# A nanobody against a bacterial DUF503 protein

## The starting complex

The starting design is a 115-residue nanobody (VHH) set against a helix and neighboring strands of a bacterial DUF503 domain-containing protein. None of these binders has been made or assayed, and all structures and binding effects are computed predictions.

Target: MTAVGLLTVDLQIPGSRSLKSKRKVVKSIVARLRQRFNVAVAEVDYLDKWQRCLIGVSAVSNDARHVDSQLRKALDSIEGMGLAVILDFEIEIL

Starting design: EVQLVESGGGLVQAGESLRLSCAASGSLSNYRNVGWYRQPPGKQREGVAAITRGGQIYYAESVKGRFAISKANAKNTVYLQMNSLRPEDTAVYYCKVNRDWYSYWGQGTQVTVSS

Residues are numbered sequentially along each chain, not by an antibody scheme. On the target's helix, the binder's R32 forms salt bridges with D76 and E79, while its W101 and Y102 meet R72. Along the target's strand, binder residues Y37, K96 and N98 converge on D88, and N98 and S103 hydrogen-bond to the backbone of F89. The binder's N33 and CDR2 loop cover the target's V85, L87 and R52.

Each variant adds substitutions to the running best, initially the starting design, and is compared with it. Substitutions always refer to the binder.

## CDR3 and the strand around F89

S103→D replaces the CDR3 serine that hydrogen-bonds to the backbone of the target's F89. Predicted affinity is far lower, and the variant has no reliable placement on the target. Aspartate cannot donate a hydrogen bond as serine does, and it probably suffers from the nearby negative charges of the target's D88 and E90.

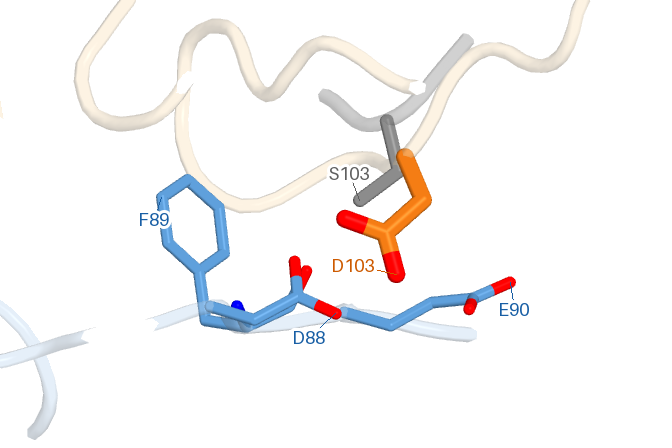
S103→D overlaid on the earlier pose beside the target's D88, F89 and E90, with the old side chain gray, the new one orange and target residues blue. In every panel, a dashed line is a polar contact in that particular model; the description keeps to bonds found in a majority of the models.

N98→K changes an asparagine that hydrogen-bonds to the target's D88 and to the F89 backbone while resting against F89. The result is a much lower predicted affinity and an uncertain pose. Although lysine complements the local charge, it is probably too long to reproduce the close fit of the short amide.

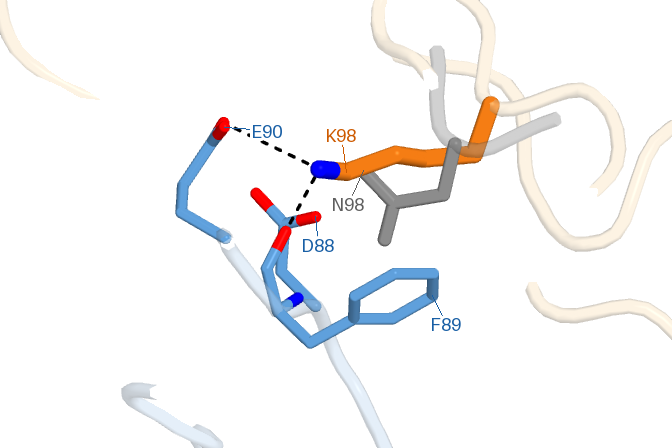
N98→K with the target's D88, F89 and E90.

Y58→W/K96→P/N98→D/D100→P spans CDR2 and CDR3. On the target, the binder's Y58 contacts R52 and L87, K96 pairs with D88 and E90, N98 holds D88 and F89, and D100 grazes F89. Predicted affinity drops far below the running best, with no dependable pose. No single substitution can be blamed, but trading a positive charge for a negative one near the target's D88 looks unfavorable, and the prolines may distort the loop.

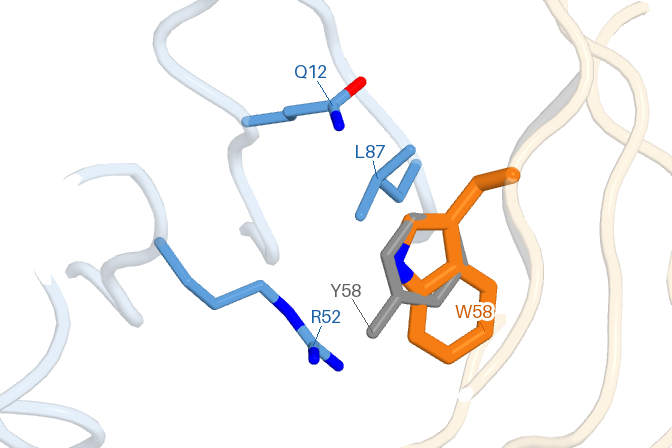
Y58→W overlaid on the earlier pose, with the target's Q12, R52 and L87.

In W101→Q/Y102→D, the tryptophan being replaced lies against the target's R72 and I91 and hydrogen-bonds to D76, and the tyrosine hydrogen-bonds to R72. This variant has much lower predicted affinity and no settled position. Smaller polar side chains probably cannot supply the broad surface of these rings.

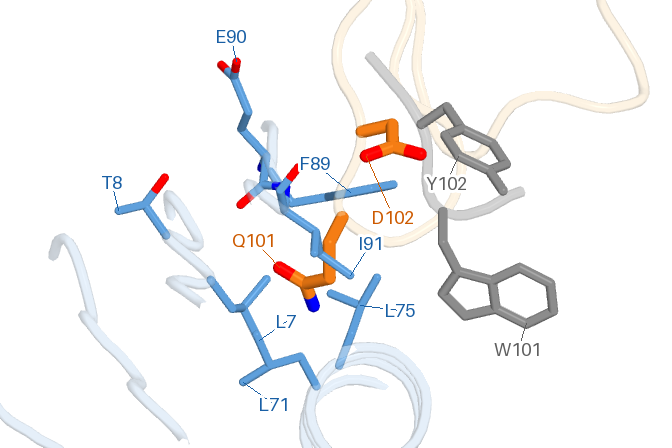
W101→Q/Y102→D overlaid on the earlier pose, near the target's L75, F89, E90 and I91.

N98→P returns to the asparagine linking the target's D88 and F89. Predicted affinity is again far lower, and the pose is unresolved. Proline has no hydrogen-bond donor and restricts the backbone. Together with the lysine result, this suggests that the position needs both the size and the bonding pattern of asparagine.

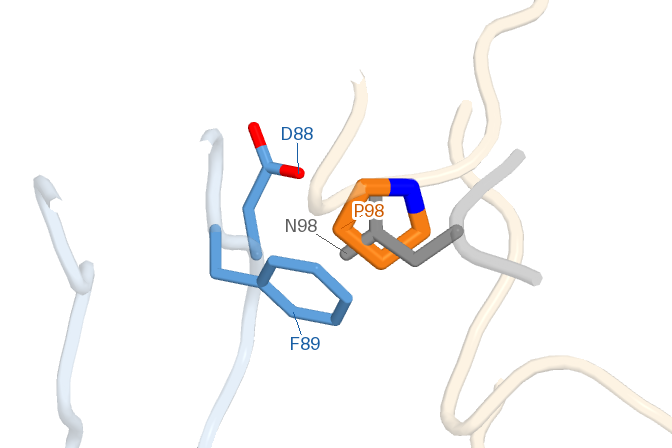
N98→P overlaid on the earlier pose, with the target's D88 and F89.

T52→I/Y58→E/D100→S/Y102→A alters residues that touch, respectively, the target's V85, its R52 and L87, its F89 (lightly) and its R72. A large fall in predicted affinity follows, without a credible pose. Losing both tyrosine rings is a plausible cause, though the substitutions cannot be separated. The starting design remains the running best.

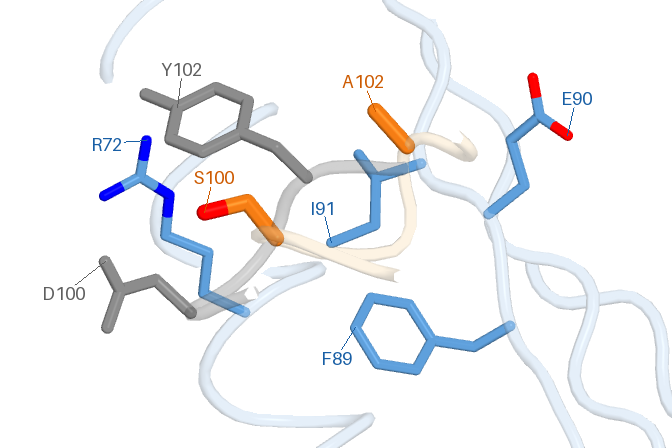
D100→S and Y102→A overlaid on the earlier pose, with the target's R72, F89, E90 and I91.

## The helix face

W101→Y exchanges the ring that lies against the target's R72 and I91 and hydrogen-bonds to D76. Predicted affinity is higher, and this variant becomes the running best. Tyrosine keeps those interactions and also nestles against the target's L75 and D76. Its narrower ring probably fits the helix more closely, while its hydroxyl suits the aspartate.

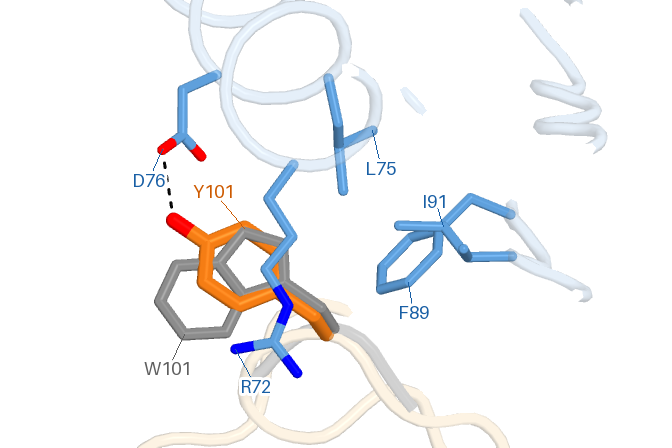
W101→Y with the target's R72, L75, D76, F89 and I91.

A50→I/K96→T/Y101→G changes an alanine that brushes the target's L87, the lysine paired with its D88 and E90, and the new tyrosine on the helix. Predicted affinity is much lower, and no trustworthy pose emerges. The variant gives up a charge on the strand and a ring on the helix, either of which could account for the decline.

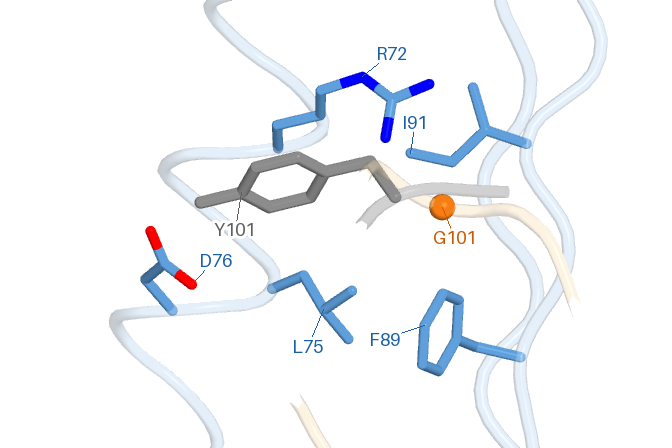
Y101→G with the target's R72, L75, D76, F89 and I91.

R32→L replaces the CDR1 arginine that lies along the target's L75 and F89 and forms salt bridges with D76 and E79. The variant has lower predicted affinity. Leucine makes no lasting contact with the target, despite the hydrophobic residues nearby. Arginine's reach and positive charge both appear to matter here.

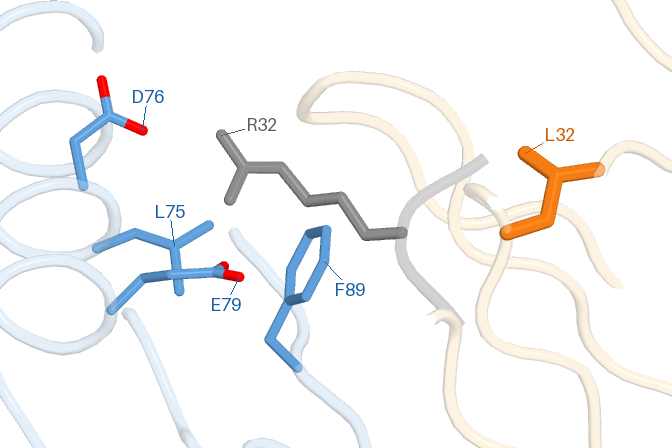
R32→L with the target's L75, D76, E79 and F89.

Y101→Q acts alone on the tyrosine that contacts the target's R72, L75, D76 and I91. Predicted affinity comes out far lower, with the binder's placement in doubt. Glutamine can donate a hydrogen bond, so that ability is apparently insufficient without a flat aromatic surface.

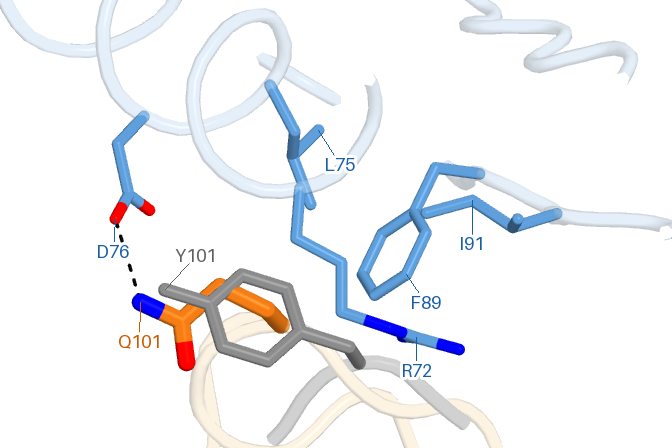
Y101→Q with the target's R72, L75, D76, F89 and I91.

## The patch around V85 and L87

R53→K/Q56→I changes CDR2, where the arginine forms a salt bridge with the target's E79 and the glutamine only skims V85 in the running best. Predicted affinity is higher, and both substitutions are carried forward. Lysine preserves the salt bridge, while isoleucine sits firmly against the target's V85. The improved hydrophobic match is the likelier explanation, although neither substitution is tried alone.

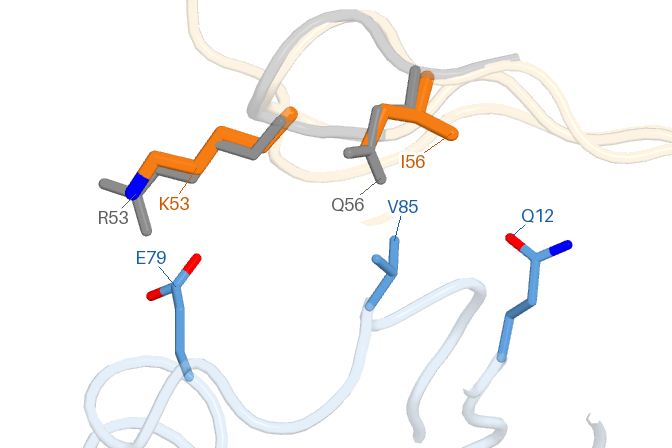
Q56→I and R53→K with the target's Q12, E79 and V85.

N33→V/V34→A/Y58→W/D100→E touches all three loops. The binder's N33 rests on the target's L87, V34 makes no steady contact, and D100 grazes the target's F89. The binder's Y58 covers the target's Q12, R52 and L87 and hydrogen-bonds to R52. This combination yields higher predicted affinity and becomes the running best.

Valine and tryptophan cover the same target residues as their predecessors, though the hydrogen bond to R52 is gone. A34 still has no steady contact, and E100 brushes the target's L75 and F89. Elsewhere the binder's S103 gains a hydrogen bond to the target's E90, T52 loosens from V85 and L87, and K53 loses its salt bridge. A more hydrophobic cover for L87 may outweigh those losses, but the credit cannot be divided. Y58→W also appeared in the proline-containing variant, a reminder that a group's outcome says little about each member.

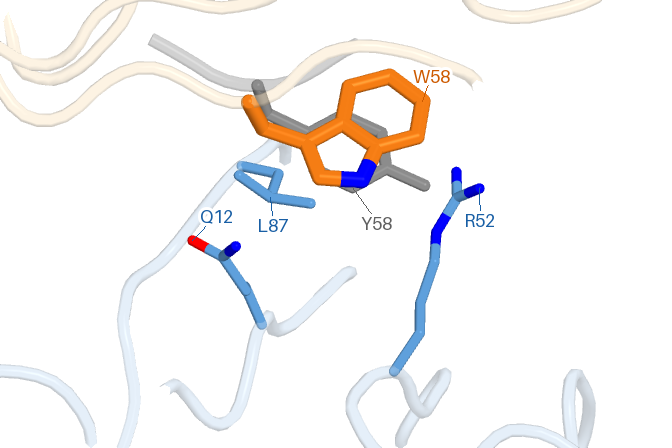
Y58→W with the target's Q12, R52 and L87.

## The acidic residues of the helix and strand

R32→I/Y101→D/Y102→H replaces the arginine paired with the target's D76 and E79, the tyrosine lying along its helix and the tyrosine bonded to its R72. Predicted affinity is far lower, and the pose is indeterminate. Removing a positive charge while adding a negative one near the target's D76 probably works against the whole helix contact.

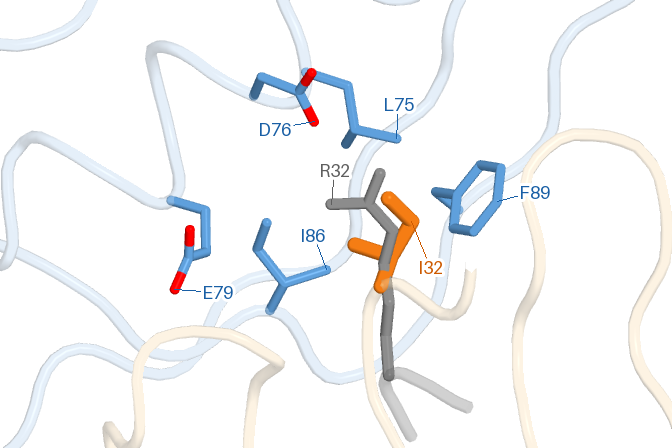
R32→I with the target's L75, D76, E79, I86 and F89.

S29→A/A50→K/K96→R changes a serine with no steady target contact, the alanine at the edge of the target's L87, and the lysine paired with its D88 and E90. With higher predicted affinity, the variant takes over as the running best.

The binder's K50 lies along the target's L87, hydrogen-bonds to its backbone and forms a salt bridge with D88. R96 retains the lysine's salt bridges and adds a hydrogen bond to the target's F89 backbone, while A29 makes no steady contact. The binder's V33 now reaches the target's I86, and S103 shifts from E90 back to the F89 backbone. The long basic side chains probably help by satisfying acidic groups and backbone together, though their separate shares are unknown.

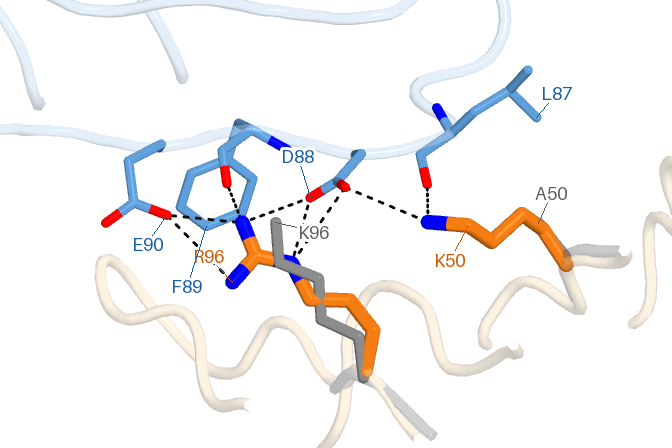
K96→R and A50→K with the target's L87, D88, F89 and E90.

I56→V/Y101→V shortens the isoleucine on the target's V85 and the tyrosine now touching its R72, L75 and D76. A much lower predicted affinity results. V56 still meets the target's V85, but V101 reaches only R72 and loses the hydrogen bond to D76. The binder's K50 also stops lying against L87. The diminished helix contact is the likeliest cause.

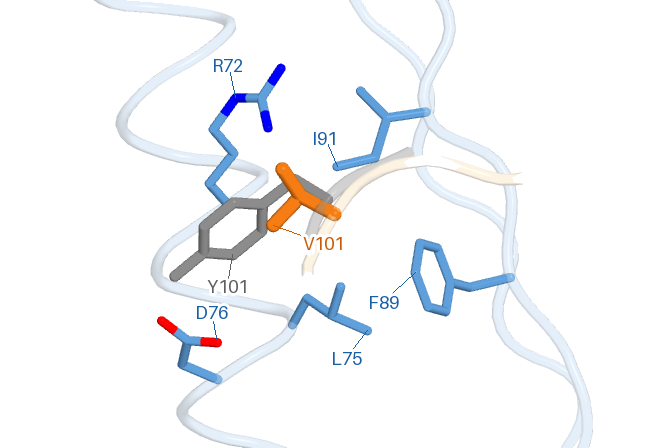
Y101→V with the target's R72, L75, D76, F89 and I91.

K50→L/T52→L/Y101→W/S103→A replaces the lysine on the target's L87 and D88, a threonine skimming V85 and I86, the tyrosine on the helix, and the serine bonded to the F89 backbone. Predicted affinity falls sharply, leaving no convincing pose. Tryptophan at 101 supported a pose in the starting design, so the lost polar contacts along the strand, or crowding at binder position 52, probably contribute.

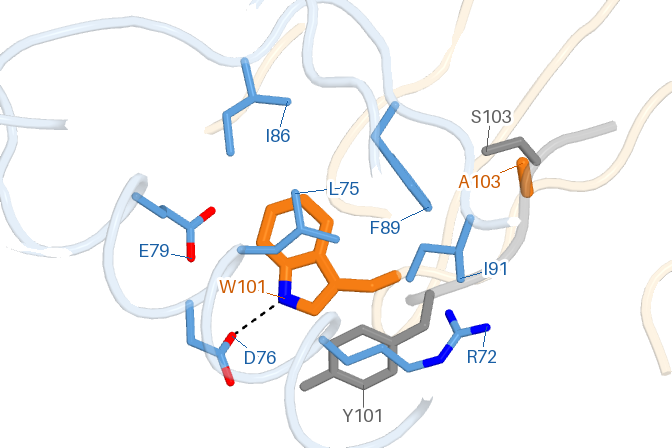
Y101→W and S103→A with target residues including R72, L75, D76 and F89.

R32→T puts a short polar residue in place of the arginine that pairs with the target's D76 and E79 and lies against F89. Predicted affinity is lower. Threonine only grazes F89 and forms no salt bridge. Like leucine, it seems to lack the length and charge needed to engage the helix.

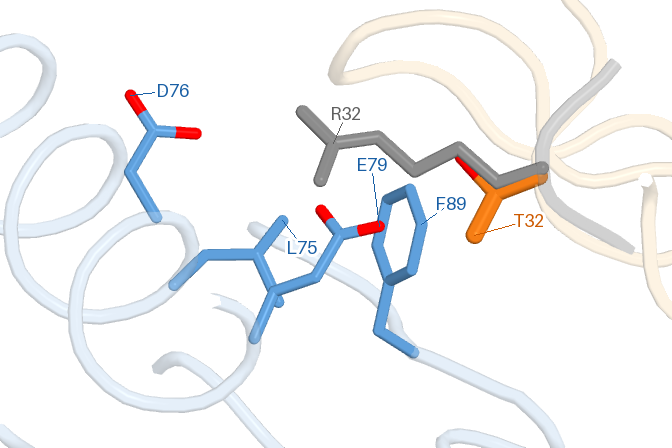
R32→T with the target's L75, D76, E79 and F89.

V33→I/K50→L alters the valine on the target's I86 and L87 and the lysine that binds its L87 backbone and D88. The pair gives lower predicted affinity. I33 extends to the target's F89 and L50 still touches L87, but the lysine's hydrogen bond and salt bridge disappear. The added hydrophobic contact apparently does not make up for them.

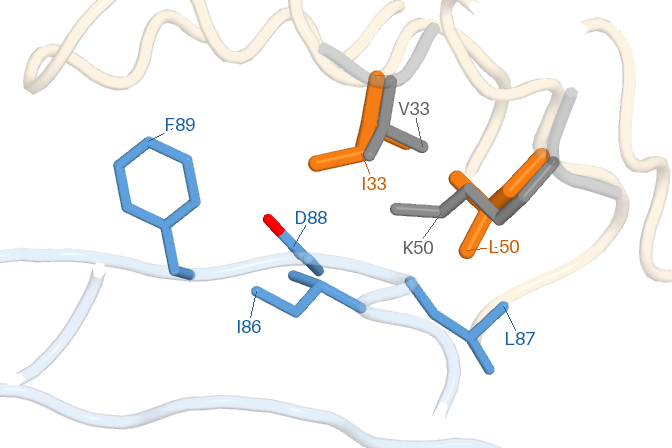
V33→I/K50→L with the target's I86, L87, D88 and F89.

R32→W/K50→V/R96→N replaces the basic residues paired, respectively, with the target's D76 and E79, its D88, and its D88 and E90. Predicted affinity is far lower, and the binder finds no well-defined position. Removing these charges together probably leaves the acidic surface poorly matched, and the running best stands.

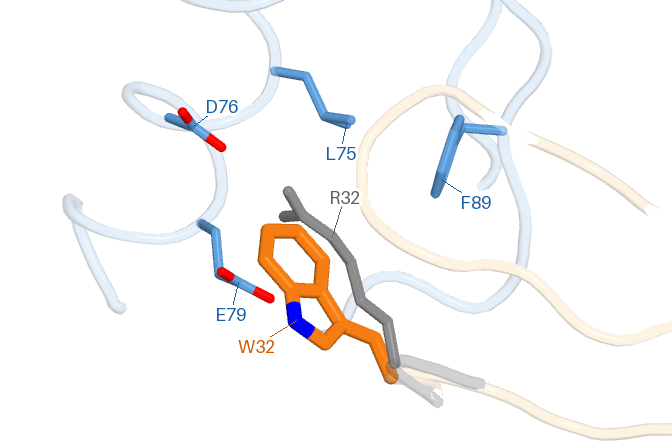
R32→W overlaid on the earlier pose, with the target's L75, D76, E79 and F89.

## The assembled interface

The best design overall carries S29→A/N33→V/V34→A/A50→K/R53→K/Q56→I/Y58→W/K96→R/D100→E/W101→Y. Its predicted affinity is far higher than that of the starting design, and its interface is modelled with confidence.

Final design: EVQLVESGGGLVQAGESLRLSCAASGSLANYRVAGWYRQPPGKQREGVAKITKGGIIWYAESVKGRFAISKANAKNTVYLQMNSLRPEDTAVYYCRVNREYYSYWGQGTQVTVSS

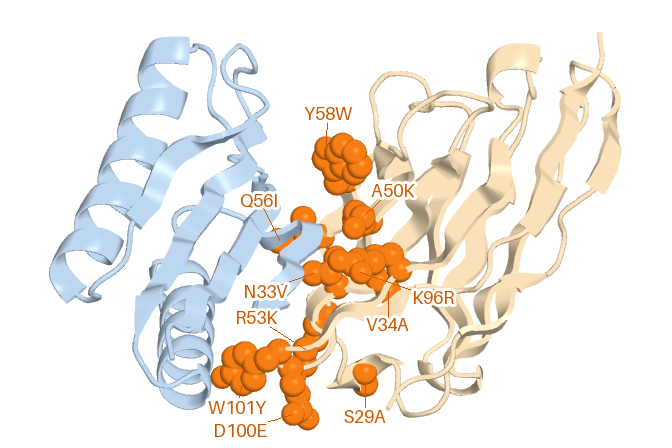
The whole final complex, with the target pale blue, the binder pale orange and side chains that differ from the start as orange spheres.

## What this target wants from a binder

On the helix, the predictions favor arginine at binder position 32, facing the target's D76 and E79, and tyrosine at 101, covering R72 and L75 and hydrogen-bonding to D76. Single substitutions support both choices. The binder's Y102 also bonds to R72, but is never varied alone.

On the strand, the predictions favor keeping the binder's N98 and S103, which hydrogen-bond to the target's F89 backbone. Long basic side chains at binder positions 50 and 96 suit the target's D88, with 96 also reaching E90 and the unchanged framework Y37 adding a hydrogen bond to D88. Hydrophobic side chains at binder positions 33, 56 and 58 suit the patch from the target's V85 to L87. The preferences at 33, 50, 56, 58 and 96 rest on grouped substitutions and are less certain.

The predictions argue against aspartate at 103, lysine or proline at 98, nonaromatic residues at 101, and uncharged replacements for the basic residues that face the target's acidic groups.